# Minibinder variants against a bacterial HepT-like domain-containing protein

Target sequence: MRNKAISQIRFEIQQIEQLFETYSGLLERVRRETPGMIEITAIASVMHSFYNGLENIFRSIAREIDADIPTGDRWHRDILTKMTESTDFRDPILSHETFLRLTEYLAFRHFYRHSYSFILEWDELEKLVIPLPEVWEQVKHELHAFLDTLIIGTP

Starting binder sequence: DDDDDDDELFAYYVRAFRAAKRANDKEEYKKLYKEIKAKDLDDELWYMFLFFRRNFGFSLEELLQ

Predicted starting complex, target first:
Amino acid sequence: MRNKAISQIRFEIQQIEQLFETYSGLLERVRRETPGMIEITAIASVMHSFYNGLENIFRSIAREIDADIPTGDRWHRDILTKMTESTDFRDPILSHETFLRLTEYLAFRHFYRHSYSFILEWDELEKLVIPLPEVWEQVKHELHAFLDTLIIGTP
Amino acid sequence: DDDDDDDELFAYYVRAFRAAKRANDKEEYKKLYKEIKAKDLDDELWYMFLFFRRNFGFSLEELLQ
């Protein structure tokens, strides 16, 4: 139902906001200084938590608005792609630009699941970490625009 | 959780992509892409390929075609 989706989306946005508030000093510092391994590990966790929070939002939309949750082997990819498409119940939520940016963080999520098997390297992460706060602001703007359609735009 | 053999395969490709990265070898990167695609390996290896593309300067749109 719409009210349940609104509540779930607002909750996850709030959790993601807290994540960025907690790590804001670290995210700013790595713009000027190469991090050590403890800091890289914390940053990797931030990116992983960021994407998981977004994916929870997308699952809530698919479940409560679309009544159609992707379930196949590629469901992580399918749920993200679904947010760029119209359904019978809503217009696209994510712009193509935002989709492309988020695909990179999804790729990192898959990489991170195996990170116990190898050392993380900053030159592989830096291009995702530096823009991360901007990526969040961009996604958040598009999510709020969608929330406005659920609250105001009852046809 | 049933993917312990996939963990060893994943680690192999991480080493292979990192070797290509250190050598600045775009052709080896493309070769690894073709291997992953031709073998119809799981999404995790395909996403690893996309993850390393930045180290070689490829856009996502070039690779997602």

All structures were modelled, and every effect on binding is a prediction rather than a measurement.

## 1. F10Y and Y47M

In the starting binder, the first reference, F10 on helix 1 lay against target F111, H114 and F118. Y47 on helix 3 hydrogen-bonded to target R77 and touched L106, A107 and H110. Together, F10Y and Y47M left the design a stronger predicted binder, and it became the reference.

Y10 retained only target H114, while M47 kept all four neighbours without the hydrogen bond. Binder A11 and F51 gained target F118 and A107, respectively, and binder R54 lost a backbone hydrogen bond to target K127. Flexible methionine may have let the helices settle better, but neither mutation was tested alone.

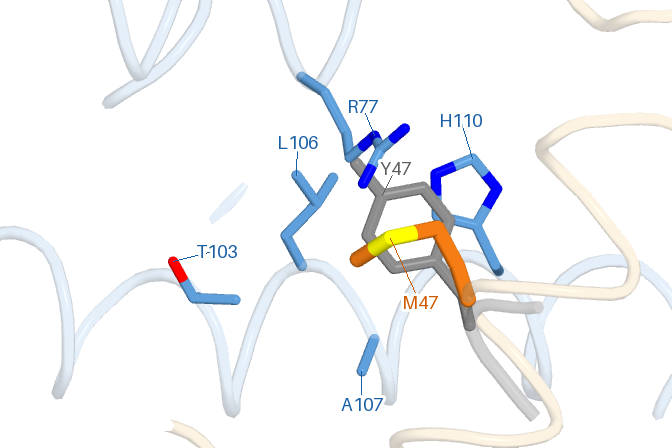
Y47M, with the old side chain gray, the new one orange, and target R77, T103, L106, A107 and H110 blue. Dashes in these pictures mark polar contacts in a single prediction; only those that persist from model to model count as bonds in the text.

## 2. L50K

Binder L50, on helix 3, only grazed target A107. Predicted affinity following L50K turned out lower, and the reference stood.

Lysine made the same marginal contact, while other interactions disappeared, including the salt bridge from binder R22 to target E121 and the hydrogen bond from binder E44 to target H114. A charge beside this nonpolar patch may have shifted the binder.

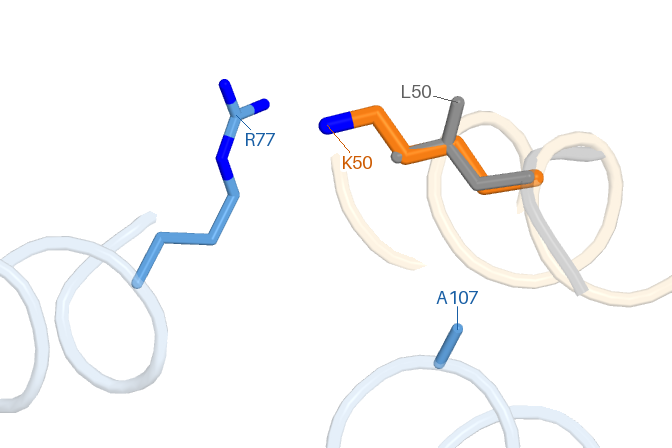
L50K beside target R77 and A107.

## 3. L50I and F51D

Next to the marginal L50, binder F51 nestled among target A107, F108, F111, E124, L125 and L128. The form carrying L50I and F51D was predicted to grip the target far less tightly and was dropped.

It could not be placed reliably on the target. Aspartate was the likelier cause, since it would put a negative charge in a largely hydrophobic pocket beside target E124, although L50I may have contributed.

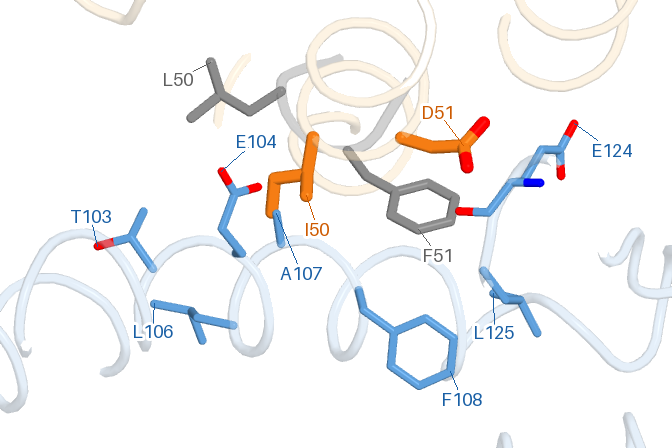
F51D and L50I overlaid on the reference pose, with target T103, E104, L106, A107, F108, E124 and L125.

## 4. F52K

Binder F52, also on helix 3, rested against target F111 and E124. F52K left the design a much weaker binder in the model, so phenylalanine stayed.

No dependable bound structure emerged. Although lysine could in principle pair with target E124, that apparently could not replace an aromatic ring against F111.

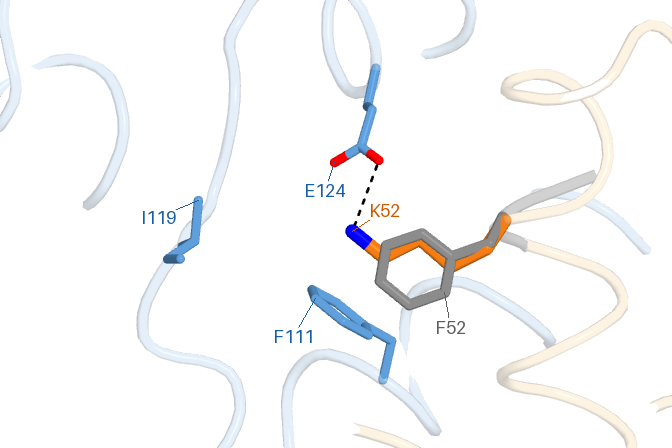
F52K with target F111, I119 and E124.

## 5. F52R and L60K

Binder F52 covered target F111 and E124, and L60 on helix 4 leaned on target L100 and T103. Computed affinity following F52R and L60K turned out far lower, and neither was kept.

The binding mode became uncertain. Both mutations put charges where hydrophobic side chains had met the target. The result echoed F52K, though the share due to L60K remained unknown.

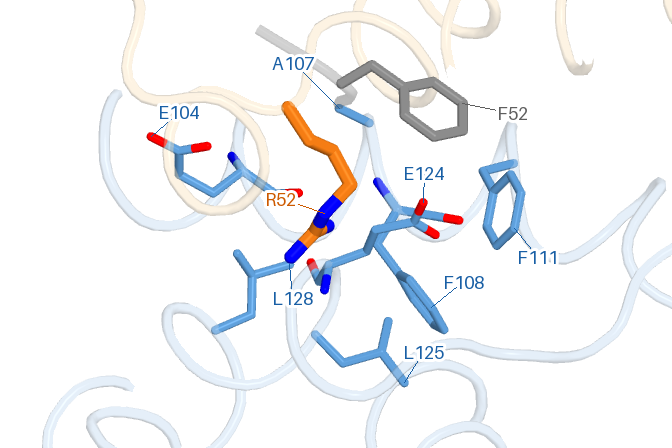
F52R superimposed on the reference pose, with target E104, A107, F108, F111, E124, L125 and L128.

## 6. Y10F and A11L

On binder helix 1, Y10 touched target H114 and A11 touched target F118. The form with Y10F and A11L was expected to hold the target less tightly, so the reference remained.

F10 added contact with target F111, but L11 found no stable partner. Leucine may have fitted poorly in alanine's space, or the lost tyrosine hydroxyl may have mattered.

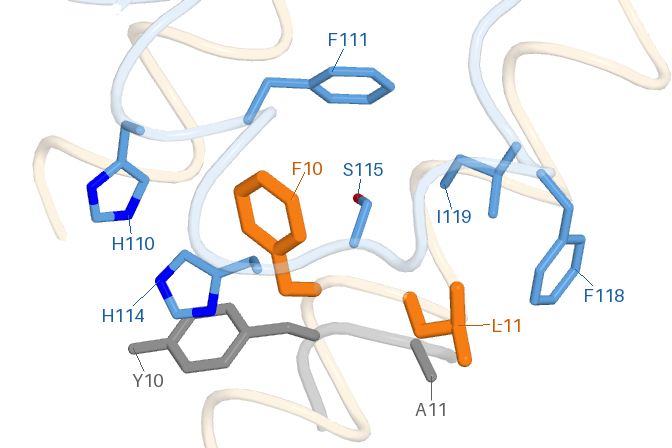
Y10F and A11L with target H110, F111, H114, S115, F118 and I119.

## 7. R18I and M48H

R18, on binder helix 1, formed salt bridges with target E121 and E124 and hydrogen-bonded to the I119 backbone. M48, on helix 3, lay against target H110 and F111. R18I with M48H left a far weaker predicted binder, which was set aside.

The model gave no trustworthy complex. Isoleucine cannot make arginine's polar interactions, and histidine is more polar and less pliable than methionine, so either could have been responsible.

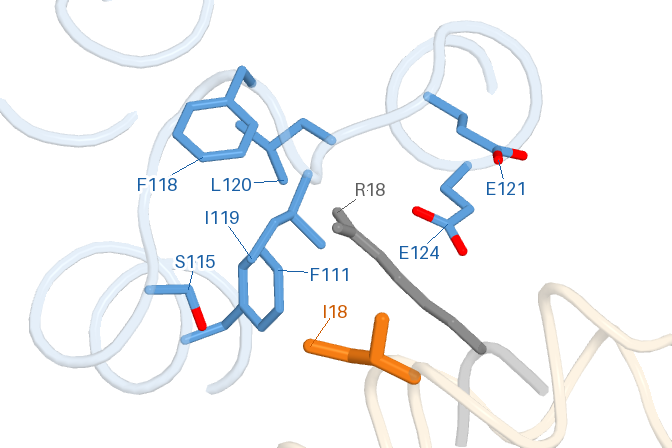
R18I with target F111, S115, F118, I119, L120, E121 and E124.

## 8. R53L and L64A

R53, on binder helix 3, formed a salt bridge with target E104, whereas L64 on helix 4 just brushed target L100. Modelled affinity following R53L and L64A came out much lower, and both were discarded.

The variant had no well-defined position on the target. Losing the salt bridge was one plausible cause, and loosening helix 4 by shortening L64 was another.

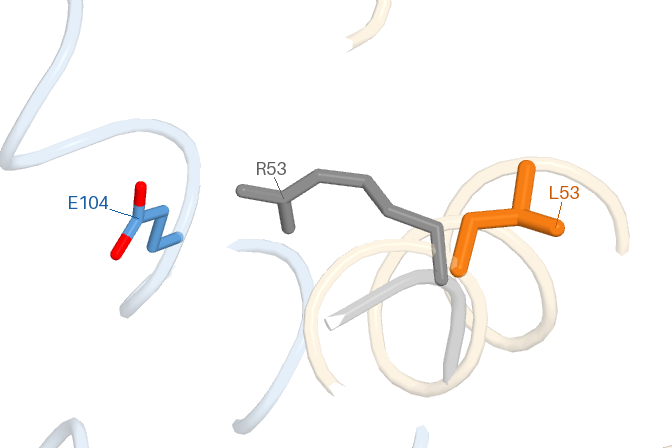
R53L opposite target E104.

## 9. D3E and E44D

D3, on binder helix 1, had no lasting target contact. E44, on helix 3, lay against and hydrogen-bonded to target H110 and H114, and paired with R113. The form with D3E and E44D was predicted to grip about as tightly as the reference, which was retained.

D44 lost the packing but preserved the hydrogen bonds and salt bridge, suggesting that the carboxylate mattered more than side-chain length.

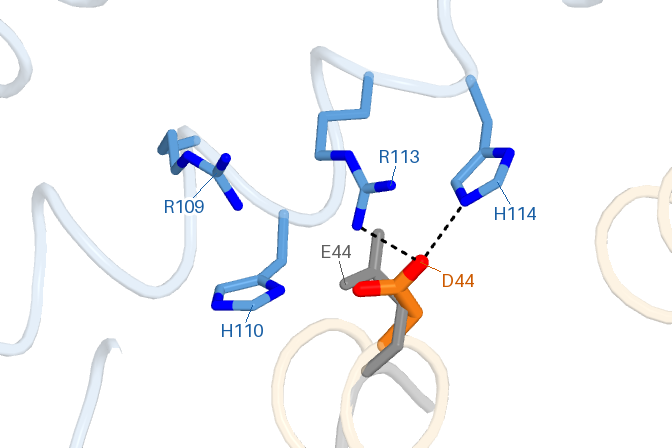
E44D with target R109, H110, R113 and H114.

## 10. R18L and R22E

On helix 1, binder R18 and R22 both formed salt bridges with target E121, and R18 also engaged target E124 and the I119 backbone. R18L plus R22E left the design a much weaker binder by prediction, and neither was carried forward.

No reliable docked arrangement was found. Removing both positive charges and adding a negative one probably turned attraction to this acidic patch into repulsion.

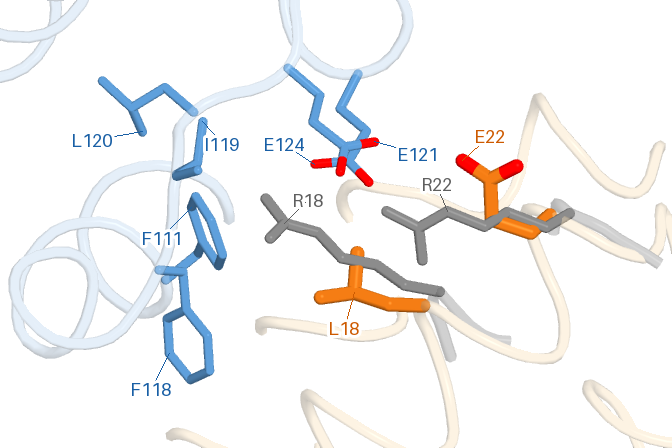
R18L and R22E overlaid on the reference pose, with target F111, F118, I119, L120, E121 and E124.

## 11. D43W and N55H

On binder helix 3, D43 touched target R74 and formed a salt bridge with R77, while N55 hydrogen-bonded to the side chain and backbone of target D123. Predicted affinity following D43W and N55H turned out lower, leaving the reference in place.

W43 lay against both target arginines and hydrogen-bonded to H110, but H55 made no consistent contact, and binder A11 lost target F118. The new packing seemingly did not repay the lost polar interactions.

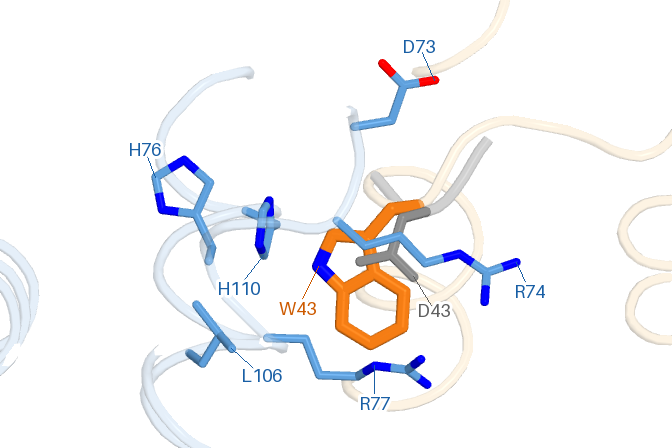
D43W with target D73, R74, H76, R77, L106 and H110.

## 12. D2S and Y10F

On binder helix 1, D2 had no regular target partner and Y10 rested on target H114. The form bearing D2S and Y10F gripped less tightly in the model and was not adopted.

S2 remained free, and F10 added target F111 and F118, so the contacts did not explain the decline. Taken with variant 6, this suggested a preference for tyrosine, although Y10F was never tested alone.

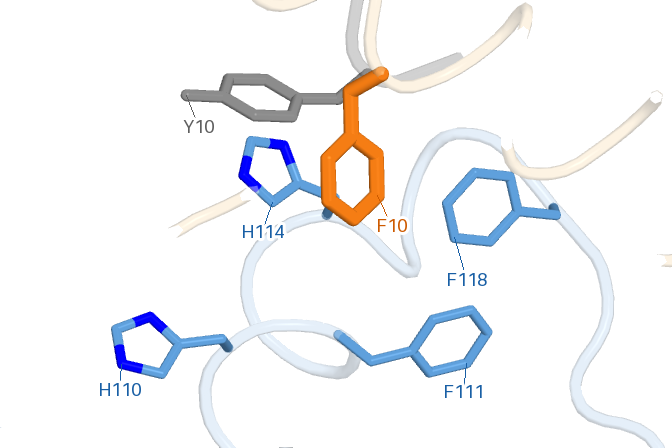
Y10F with target H110, F111, H114 and F118.

## 13. A11G and M47T

A11, on binder helix 1, touched target F118, and M47 on helix 3 spanned target R77, L106, A107 and H110. A11G and M47T left a weaker predicted binder, so the reference held.

G11 scarcely reached target F118, T47 lost target R77, and binder L60 slipped off target L100. Both new residues are smaller and less favorable in helices, so poorer packing or helix stability could have contributed.

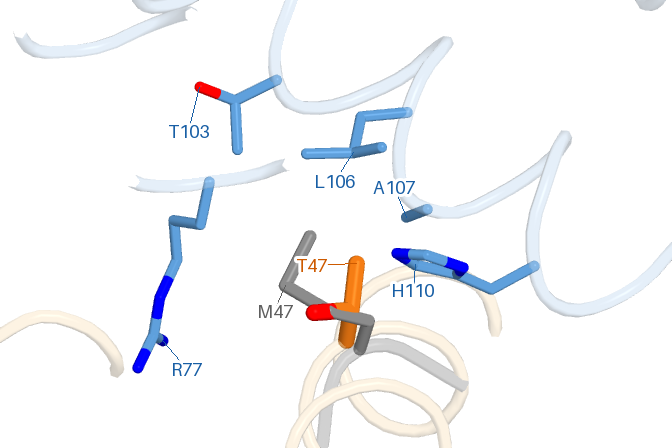
M47T with target R77, T103, L106, A107 and H110.

## 14. D43E

Binder D43, on helix 3, sat against target R74 and paired with R77. Computed affinity following D43E turned out higher, and this variant became the reference.

E43 kept both interactions and also reached target D73, although binder K21 stopped packing against target E124. The extra methylene probably positioned the same charge more comfortably among the arginines.

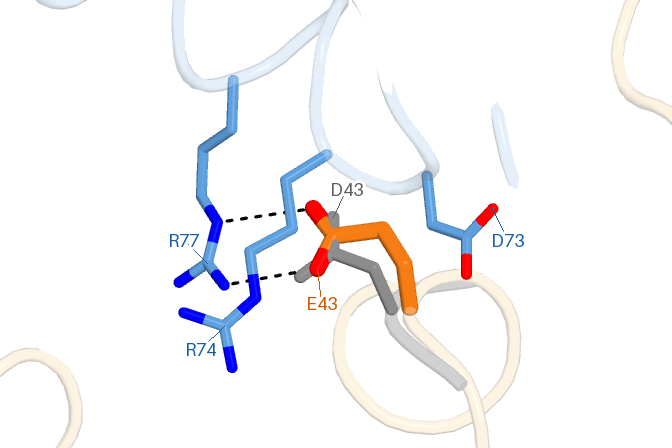
D43E with target D73, R74 and R77.

## 15. R54G and L63F

R54, on binder helix 3, touched target E104 and L128 and formed a salt bridge with the former. L63, on helix 4, had no persistent target contact. The form with R54G and L63F was predicted to grip more tightly and took over as the reference.

G54 only skimmed target K127, and F63 stayed off the interface, so the contacts did not account for the gain. Less crowding at position 54 or better internal packing at 63 were possible reasons.

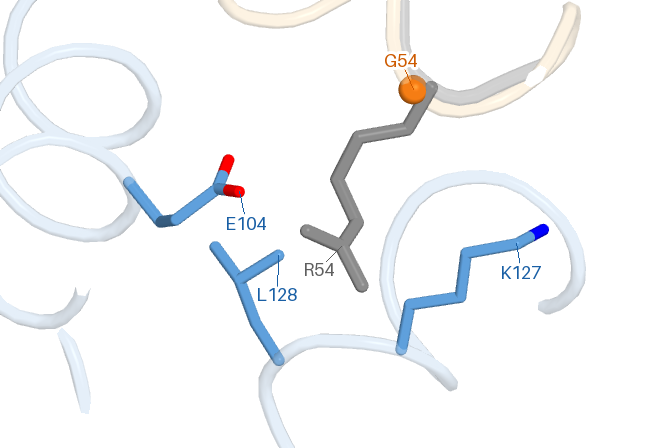
R54G with target E104, K127 and L128.

## 16. M48L and L50I

On binder helix 3, M48 now lay against target F111 and H114, and L50 grazed target A107. M48L with L50I left the design a weaker binder in the model, and neither was kept.

I50 met target A107 more fully, binder Y10 gained target F118, and binder E43 and M47 packed against target R77. However, both L48 and binder E44 lost packing against target H114. Branched leucine may have lacked methionine's reach, though L50I could not be excluded.

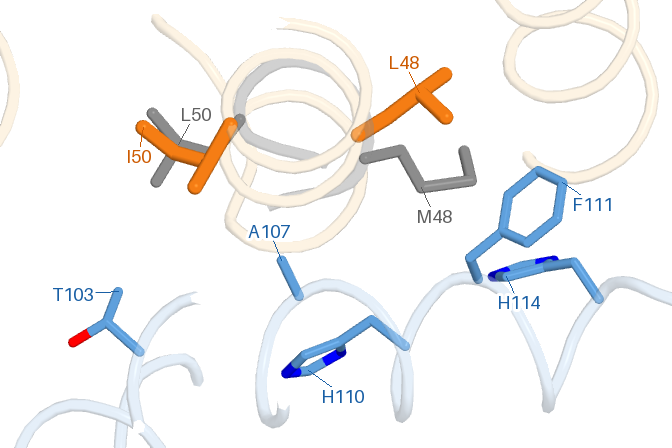
M48L and L50I with target T103, A107, H110, F111 and H114.

## 17. E62D

Binder E62, on helix 4, made no sustained contact with the target. Predicted affinity following E62D turned out essentially unchanged, and the reference stayed.

D62 also lay off the interface. Binder E43 and M47 gained packing against target R77, and binder K21 lost packing against target D123, apparently with little net effect.

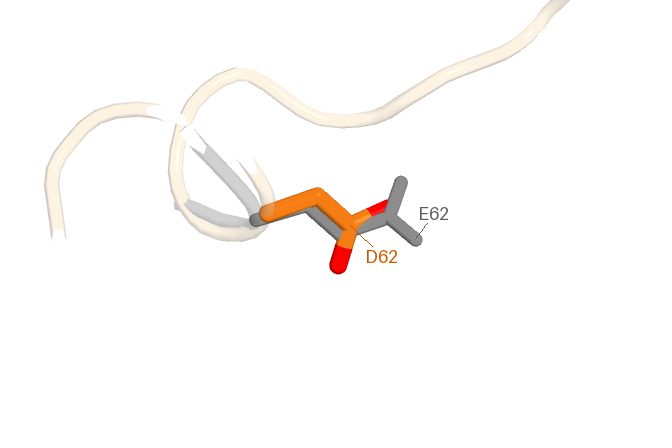
E62D, with no target residue near enough to draw.

## Final design

Variant 15 was the best overall. It carried F10Y, D43E, Y47M, R54G and L63F, and was predicted to bind far better than the start, with a confidently modelled interface.

Final binder sequence: DDDDDDDELYAYYVRAFRAAKRANDKEEYKKLYKEIKAKDLDEELWMMFLFFRGNFGFSLEEFLQ

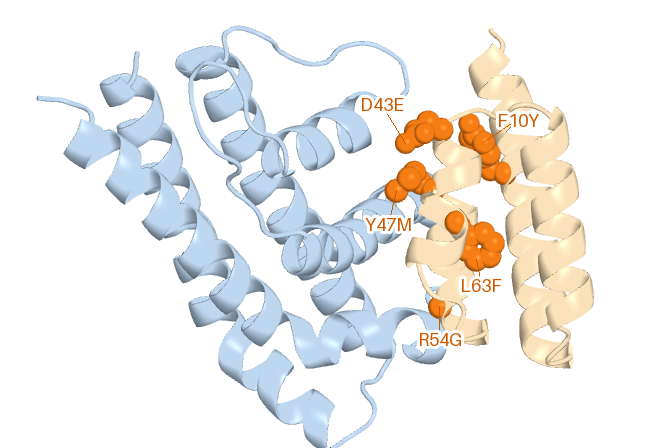
The final complex, with the target pale blue, the binder pale orange and side chains that differ from the start as orange spheres.

## What the target wants from a binder

The predictions favored a hydrophobic centre on binder helix 3. Aromatic F51 and F52 gathered around target F111, while flexible M47 and M48 covered the target helix from L106 to H114. On either side, binder Y10 and V14 met target H114 and F111, and binder L60 met target L100 and T103.

Around that centre, they favored complementary charges. Binder R18 and K21 faced the target's acidic E121, D123 and E124 patch, and binder R53 paired with target E104. Glutamate was preferred at binder position 43, facing target R74 and R77, whereas either acid served at 44, facing target H110 and R113. Binder N55 and E61 added hydrogen bonds to target D123 and H96.

The largest predicted losses came in variants that put a charge at binder position 51 or 52, or removed arginine from 18 or 53, although only F52K was isolated among these. Lysine at 50 was also disfavored. Extra contacts alone were a poor guide to predicted affinity, since some weaker variants gained them and the best design gave up the salt bridge at binder position 54.